Client: A phenylalanine sits on a loop at this site in a DUF2141 domain-containing protein from Bacteroidota. My 94-residue minibinder touches it.

The target sequence: MLTISYAHAQETQINITGIKSVKGKIVLSLFKNSQAFDKEQPYKSFVFDKNDLVNGALTVTIKVETGTYGIALLDDENSNGKMDKSFIGIPKEGFGFSDFYLEKLKKPAFDDFKVDLKAAHNKVAIRVKYL

The starting binder: DEDEGLSEAERLARAHRRIMYIANLGELLEEMLDKLMKAAEKEIKNKKLRKSAKNLIKAIKKAVKEGTLDADEFKKNIEKVKELFRMDRLVLGQ

The predicted pose of the binder on its target:
Amino acid sequence: MLTISYAHAQETQINITGIKSVKGKIVLSLFKNSQAFDKEQPYKSFVFDKNDLVNGALTVTIKVETGTYGIALLDDENSNGKMDKSFIGIPKEGFGFSDFYLEKLKKPAFDDFKVDLKAAHNKVAIRVKYL
Amino acid sequence: DEDEGLSEAERLARAHRRIMYIANLGELLEEMLDKLMKAAEKEIKNKKLRKSAKNLIKAIKKAVKEGTLDADEFKKNIEKVKELFRMDRLVLGQ
Repeated sequence: MLTISYAHAQETQINITGIKSVKGKIVLSLFKNSQAFDKEQPYKSFVFDKNDLVNGALTVTIKVETGTYGIALLDDENSNGKMDKSFIGIPKEGFGFSDFYLEKLKKPAFDDFKVDLKAAHNKVAIRVKYL
Repeated sequence: DEDEGLSEAERLARAHRRIMYIANLGELLEEMLDKLMKAAEKEIKNKKLRKSAKNLIKAIKKAVKEGTLDADEFKKNIEKVKELFRMDRLVLGQ
């Protein structure tokens, strides 16, 4: 089956808020469906520095074909926080999901954060959460 | 399509696994806190200190379930629980 899509990737603006510091990099991982998300199989990933961070906000642009995606964010600060050996380490990295703020610490369903990226005017918001 | 080296793809997949770990952290912490509750019930002999430890562990577990956990606050509260274990040993004459 041939899928007719645009020959060119479309720009999508990602408005990221709640970033605590300029240290490290932002990693975005895109998933095409629930199965890919559950199996940790991203379709594409993007890495951005935080040089343009202003008041915890950063706007980045990605290029991907039109379609439905779930976008997950990691604020990869290269955290070195460690717990005692008898406890599970609680990471200091920030995280987020497209158009969805994770209120409870349980895995979201793909449908909670999926977004439809169209031929033009794609805007996605991601609010970063830290523990 | 972007050109990616195999080691770069592996580094990005690791970042994704980190995201998934954080998103599932609630279940992991609940398991740990259940074990800590059992330890408090078994090991703290002073009745008042045992009740205090159990109440604090219950409060931490509630914050985890409700998604209101703060990492620094969690560490501070866990240290308070550890101190109750230490105080119990001192009270017992030690």

Consultant: That is target F87, near I88, I90 and P91. All structures and binding outcomes here are computed, with no experiment behind them. Mutated residues are always the binder's, and their contact partners the target's. The baseline is the best design so far.

Client: A23, on helix 1, packs against target K107 and shares a backbone hydrogen bond with it. A71, on helix 4, touches L131. Characterise the outcome of A23D/A71W.

Consultant: Impaired binding is predicted, with no reliable pose. Charge or bulk may be unwelcome where alanine fitted, but the trial cannot separate them.

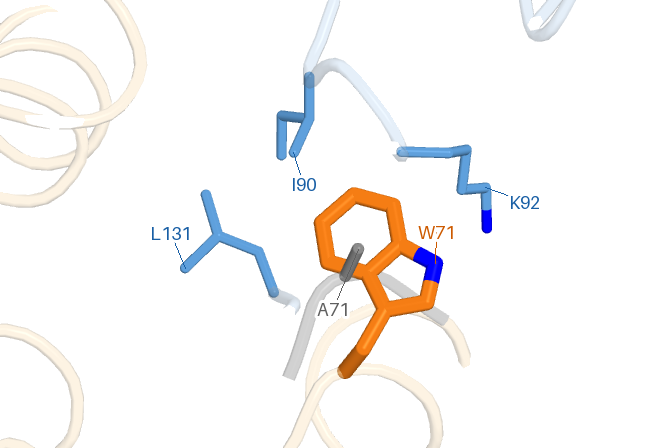
A71W near target I90, K92 and L131, with the old side chain gray, the new one orange and target residues blue. These views use one predicted model apiece and draw its polar contacts as dashes; the text counts only contacts that most of the models share.

Client: I22, on helix 1, contacts target P91 and F95. What does I22V do to affinity?

Consultant: It leaves predicted affinity about unchanged. Valine keeps F95 and loses P91, while binder L29 gains I88, perhaps compensating.

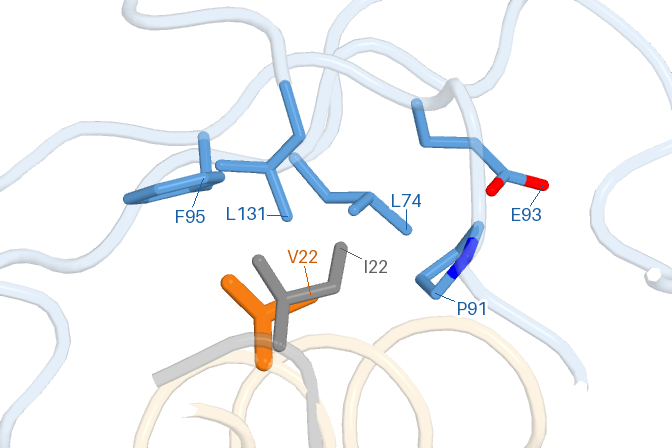
I22V near target P91 and F95.

Client: M20, on helix 1, lies against target F37 and E40. Is M20I a poorer binder?

Consultant: No, a roughly equivalent one in the model. Isoleucine keeps both contacts, so methionine itself seems unnecessary.

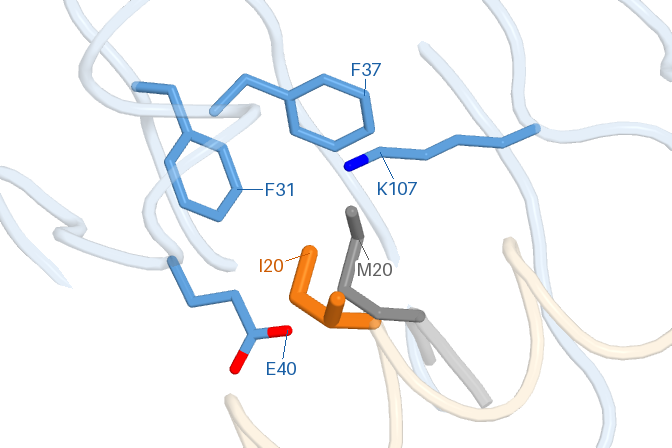
M20I near target F37 and E40.

Client: L25, on helix 2, meets target I90 and L131. Is L25E tighter or looser?

Consultant: Looser, by prediction, and no dependable pose emerges. Burying a carboxylate between hydrophobic side chains is probably costly.

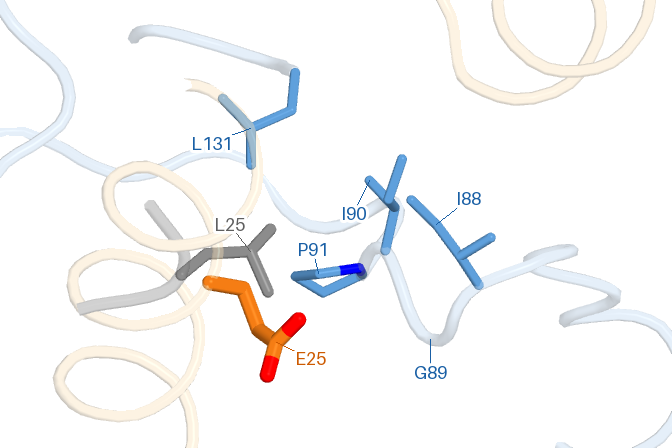
L25E near target I90 and L131.

Client: Y21, on helix 1, touches target P91 and hydrogen-bonds to the G89 backbone. Loop residue N24 grazes K107. How would Y21K/N24I change engagement?

Consultant: It weakens predicted engagement, leaving the placement uncertain. Losing the ring against proline may matter, though either mutation could be responsible.

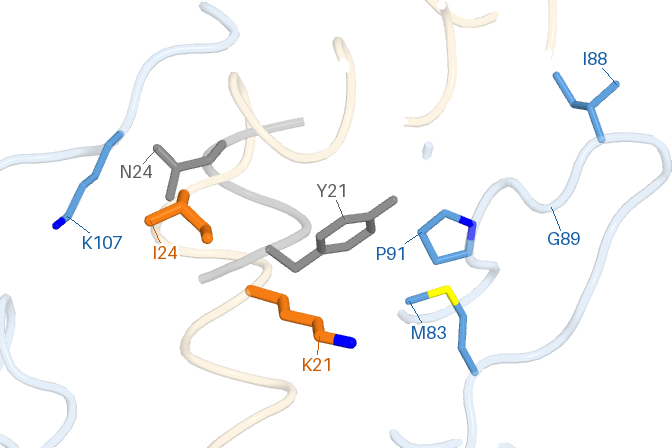
Y21K/N24I near target G89, P91 and K107.

Client: M20 and Y21 have those same partners, L29 touches target I90, and K82 touches F87. What is the outcome of M20H/Y21V/L29N/K82R?

Consultant: Computed binding is impaired, again without a trustworthy pose. Several hydrophobic contacts are disturbed together, so no single mutation takes the blame.

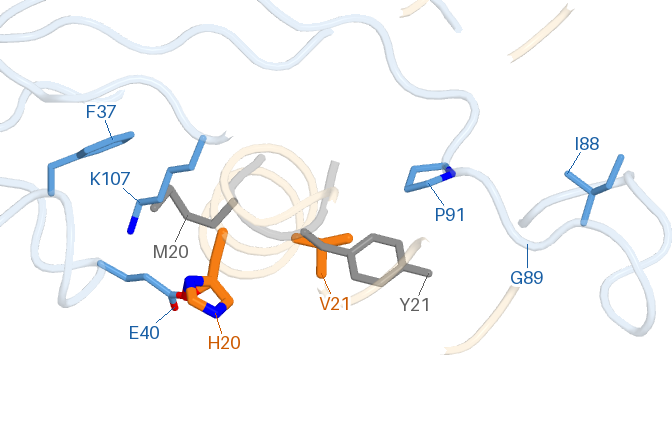
M20H and Y21V near target F37, E40 and P91.

Client: L12, on helix 1, rests on target strand residues S45 and V47. Tell me what L12I does to affinity.

Consultant: It raises predicted affinity and enters the baseline. The partners stay the same, and binder Y21 gains M83. Isoleucine's branching may fit the strand better, though the contacts don't establish that.

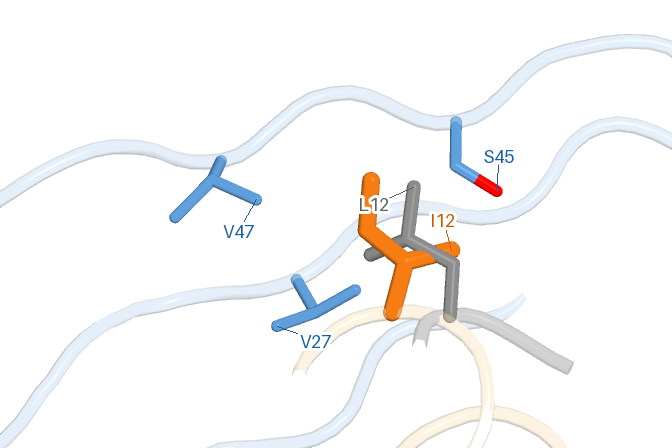
L12I near target S45 and V47.

Client: M32, on helix 2, contacts target F87 and I88. Does M32A make a poorer binder?

Consultant: No, a better one is predicted, so it is kept. Alanine retains F87, which binder L36 and F74 now also reach. The smaller side chain probably lets that target loop settle closer.

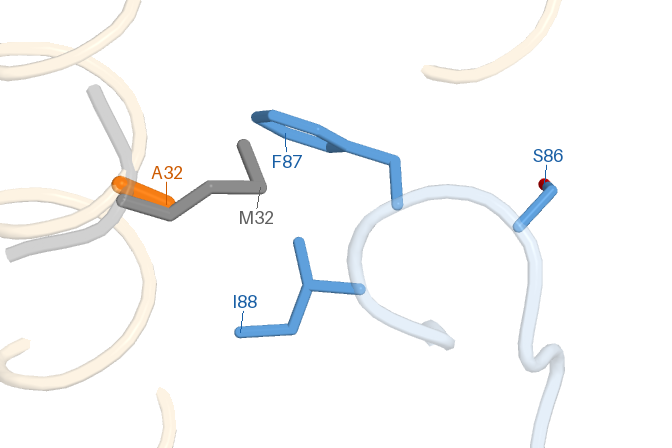
M32A near target F87 and I88.

Client: Loop residue D70 just brushes target L131. Is D70T tighter or looser than the baseline?

Consultant: Looser in the model. Threonine meets K104 and binder L69 gains a backbone hydrogen bond to L105, but A23 loses its own to K107 and L25 leaves I90. The trade seems unfavorable in this setting.

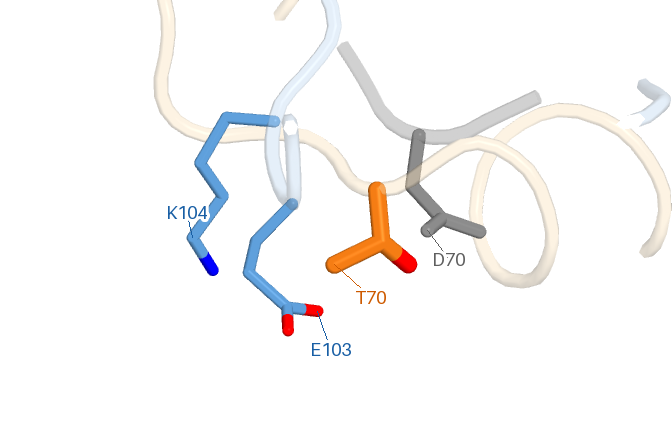
D70T near target E103 and K104.

Client: A39, on helix 2, has no steady partner. How would A39R change engagement?

Consultant: It is expected to weaken it. Arginine hydrogen-bonds to the target F87 backbone, but the pose shifts, and the Y21–G89 and A23–K107 hydrogen bonds disappear. Those losses may outweigh the gain.

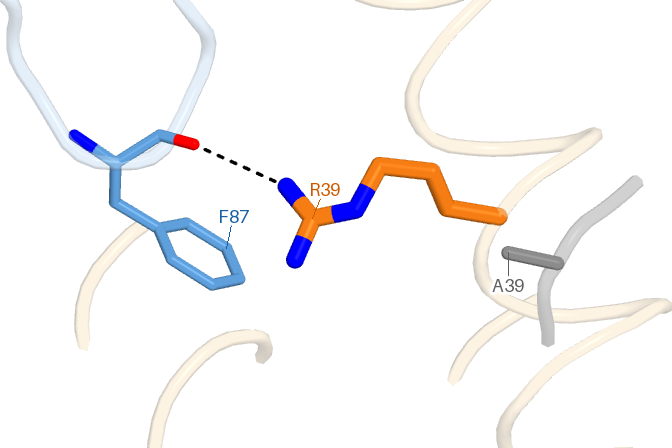
A39R near target F87.

Client: I22 touches target P91 and F95, L25 touches I90, G26 shares a backbone hydrogen bond with L105, and D70 brushes L131. Characterise I22F/L25M/G26D/D70T.

Consultant: Predicted binding improves, and all four are carried forward. The pose shifts: F22 spans target L74, P91, E93 and F95, while M25 reaches F95, L105, K106 and L131. D26 skims K107, T70 meets K104, and binder N24 hydrogen-bonds to E40. Fuller hydrophobic packing is a plausible cause, but no mutation is isolated. D70T hurt alone, so context evidently matters.

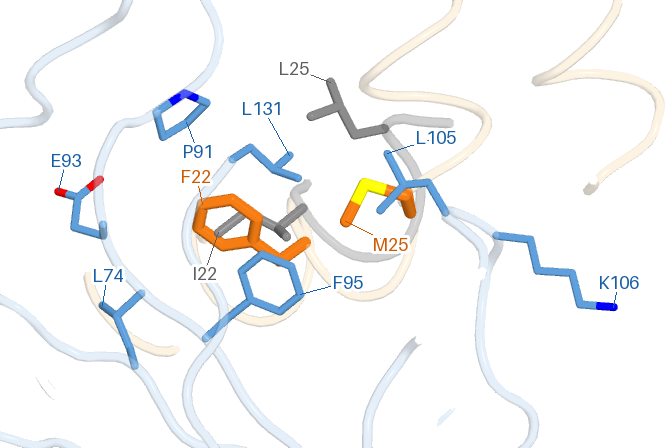
I22F and L25M near target P91, F95, L105 and L131.

Client: I19, on helix 1, sits on target A72, L73 and L74. What does I19L do to affinity?

Consultant: It lowers computed affinity. Leucine keeps all three partners, although binder L33 loses I88. Side-chain shape may matter, but the local contacts offer no explanation.

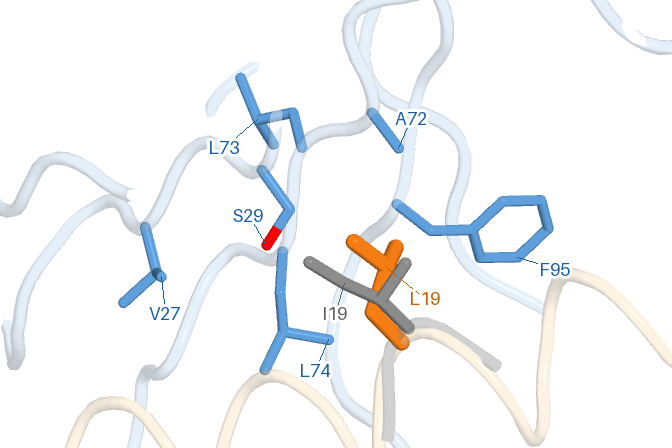
I19L near target A72, L73 and L74.

Client: E4, in the N-terminal loop, makes no lasting target contact. Is E4P a poorer binder?

Consultant: No, it is predicted to be about equivalent. Proline also stays off the target, which likely explains the indifference.

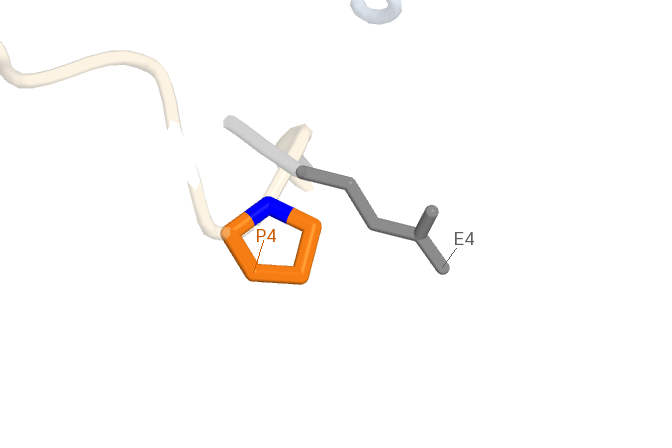
E4P, with no target residue close enough to draw.

Client: L6 touches target G81, H16 touches P42, Y21 touches M83, and M25 meets F95, L105, K106 and L131. Is L6A/H16N/Y21F/M25L tighter or looser?

Consultant: The prediction is looser. N16 hydrogen-bonds to S29 and F21 meets P91, but A6 loses contact, L25 keeps only L105, and binder N24 loses its bond to E40. Thinner packing may be responsible, with the blame unassigned.

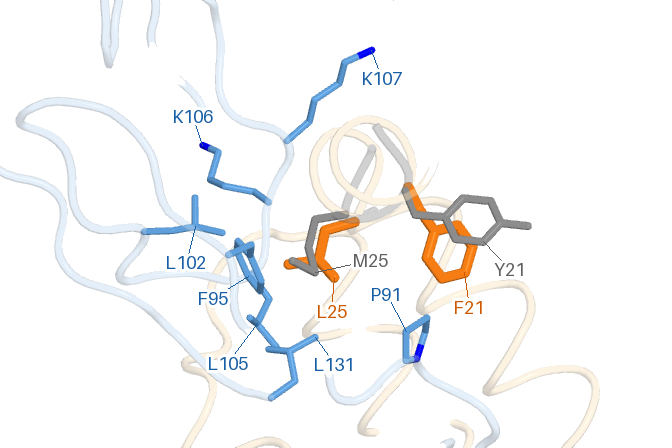
Y21F and M25L near target P91, F95 and L105.

Client: R18, on helix 1, touches target L74 and M83, hydrogen-bonds to the G81 backbone and forms a salt bridge with E93. M25 still has its four partners. How would R18K/M25I change engagement?

Consultant: It strengthens modelled engagement, and both join the baseline. K18 keeps L74 and bridges both D76 and E93, while I25 holds L105, K106 and L131. Pairing with two acids could help, but the mutations arrive together.

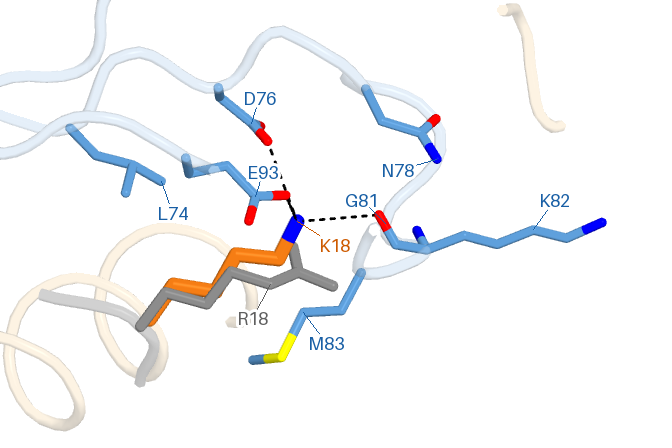
R18K near target L74, D76 and E93.

Client: A39 still lacks a steady partner. What is the outcome of A39R on this baseline?

Consultant: Predicted binding is essentially unchanged. Arginine again bonds to the target F87 backbone, now without shifting the pose. That bond brings no clear benefit in either setting.

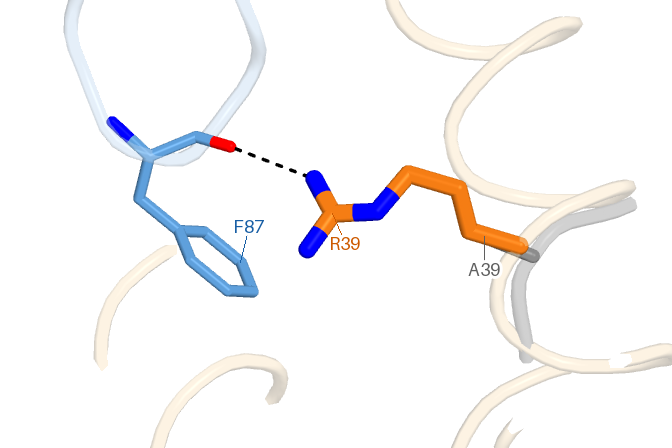
A39R beside target F87.

Client: K18 touches target L74 and pairs with D76 and E93, while F85, on helix 4, touches F87. What does K18R/F85Y do to affinity?

Consultant: It leaves it much the same by prediction, and those contacts all survive. Arginine reaches both acids too, suggesting that positive charge matters more than which residue supplies it.

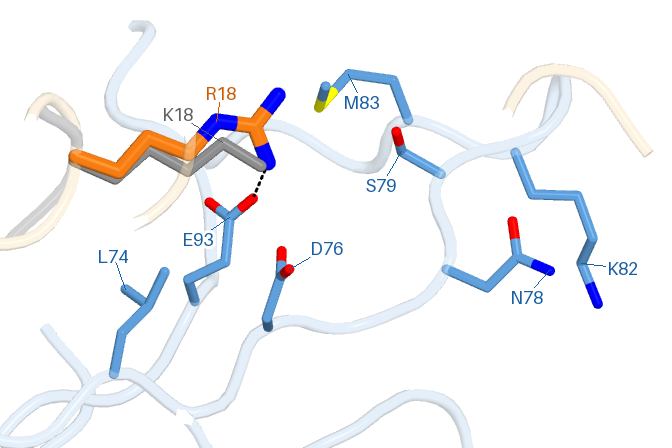
K18R near target L74, D76 and E93.

Client: I12 touches target V47, M20 touches F31, F37 and E40, D26 skims L105, K106 and K107, and F85 touches F87. Is I12T/M20L/D26R/F85M a poorer binder?

Consultant: Yes, a far poorer one is predicted. T12 only grazes S45, L20 loses F37, and M85 lets go of F87. R26 lies against K106, placing positive charge beside lysines. Lost packing and repulsion may add up, though their shares are unknown.

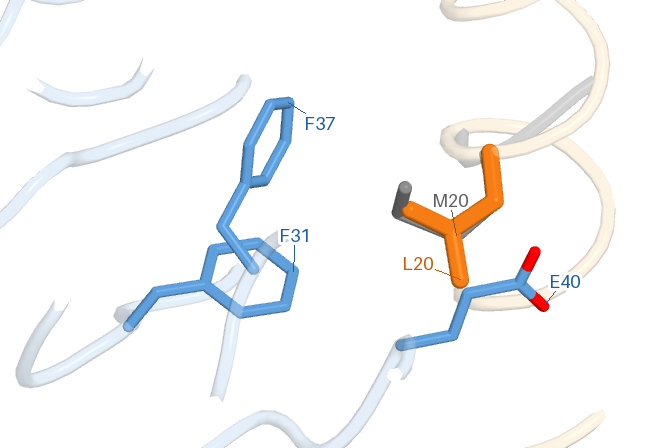
M20L near target F31, F37 and E40.

Client: Binder F74, on helix 4, contacts target I88, I90 and L105. Is F74L tighter or looser?

Consultant: Neither; computed affinity roughly matches the baseline, which stands. Leucine keeps only L105, but binder L28 gains P91 and L29 gains I90, possibly making up the difference.

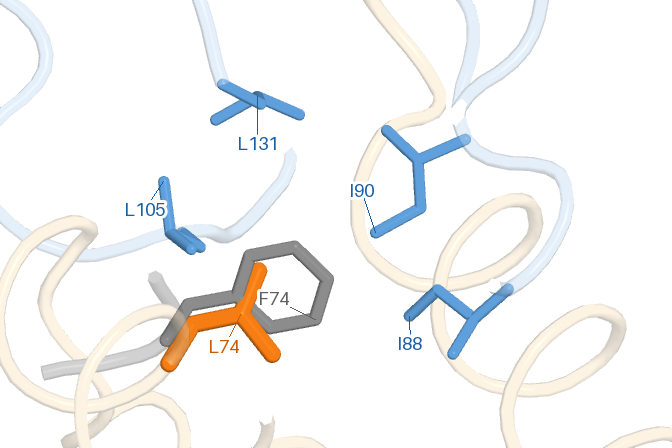
F74L near target I88, I90 and L105.

Client: Which design is best overall?

Consultant: The one carrying L12I/R18K/I22F/L25I/G26D/M32A/D70T. It is predicted to bind far better than the start, with a confidently modelled interface.

Its sequence: DEDEGLSEAERIARAHRKIMYFANIDELLEEALDKLMKAAEKEIKNKKLRKSAKNLIKAIKKAVKEGTLTADEFKKNIEKVKELFRMDRLVLGQ

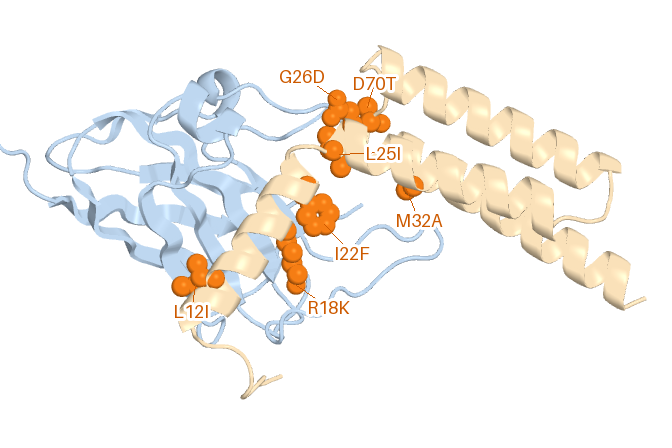
The final complex, with the target pale blue, the binder pale orange and side chains that differ from the start as orange spheres.

Client: What does this target want from a binder?

Consultant: The predictions favor a largely hydrophobic helix 1 across the target's strands. Isoleucine does better than leucine at binder 12, on V47, and at 19, on V27 and A72 to L74. Methionine or isoleucine suits 20, beside F37. The best design has rings at 21 and 22 against P91, with F22 also on F95, and a positive residue at 18 for D76 and E93.

Binder 25 needs a hydrophobic side chain toward target L105 and L131. Alanine at 32 appears to make room for the F87 and I88 loop, which binder L33, L36, F74 and F85 surround. Polar anchors come from binder H16 to S29, N24 to E40 and K107, and the L69 backbone to L105.

The predictions argue against glutamate at 25, and against reaching for an extra hydrogen bond with arginine at 39. More tentatively, since these came only in combinations, avoid charge at 23, bulk at 71, losing the ring at 21, and arginine at 26 beside the target's lysines.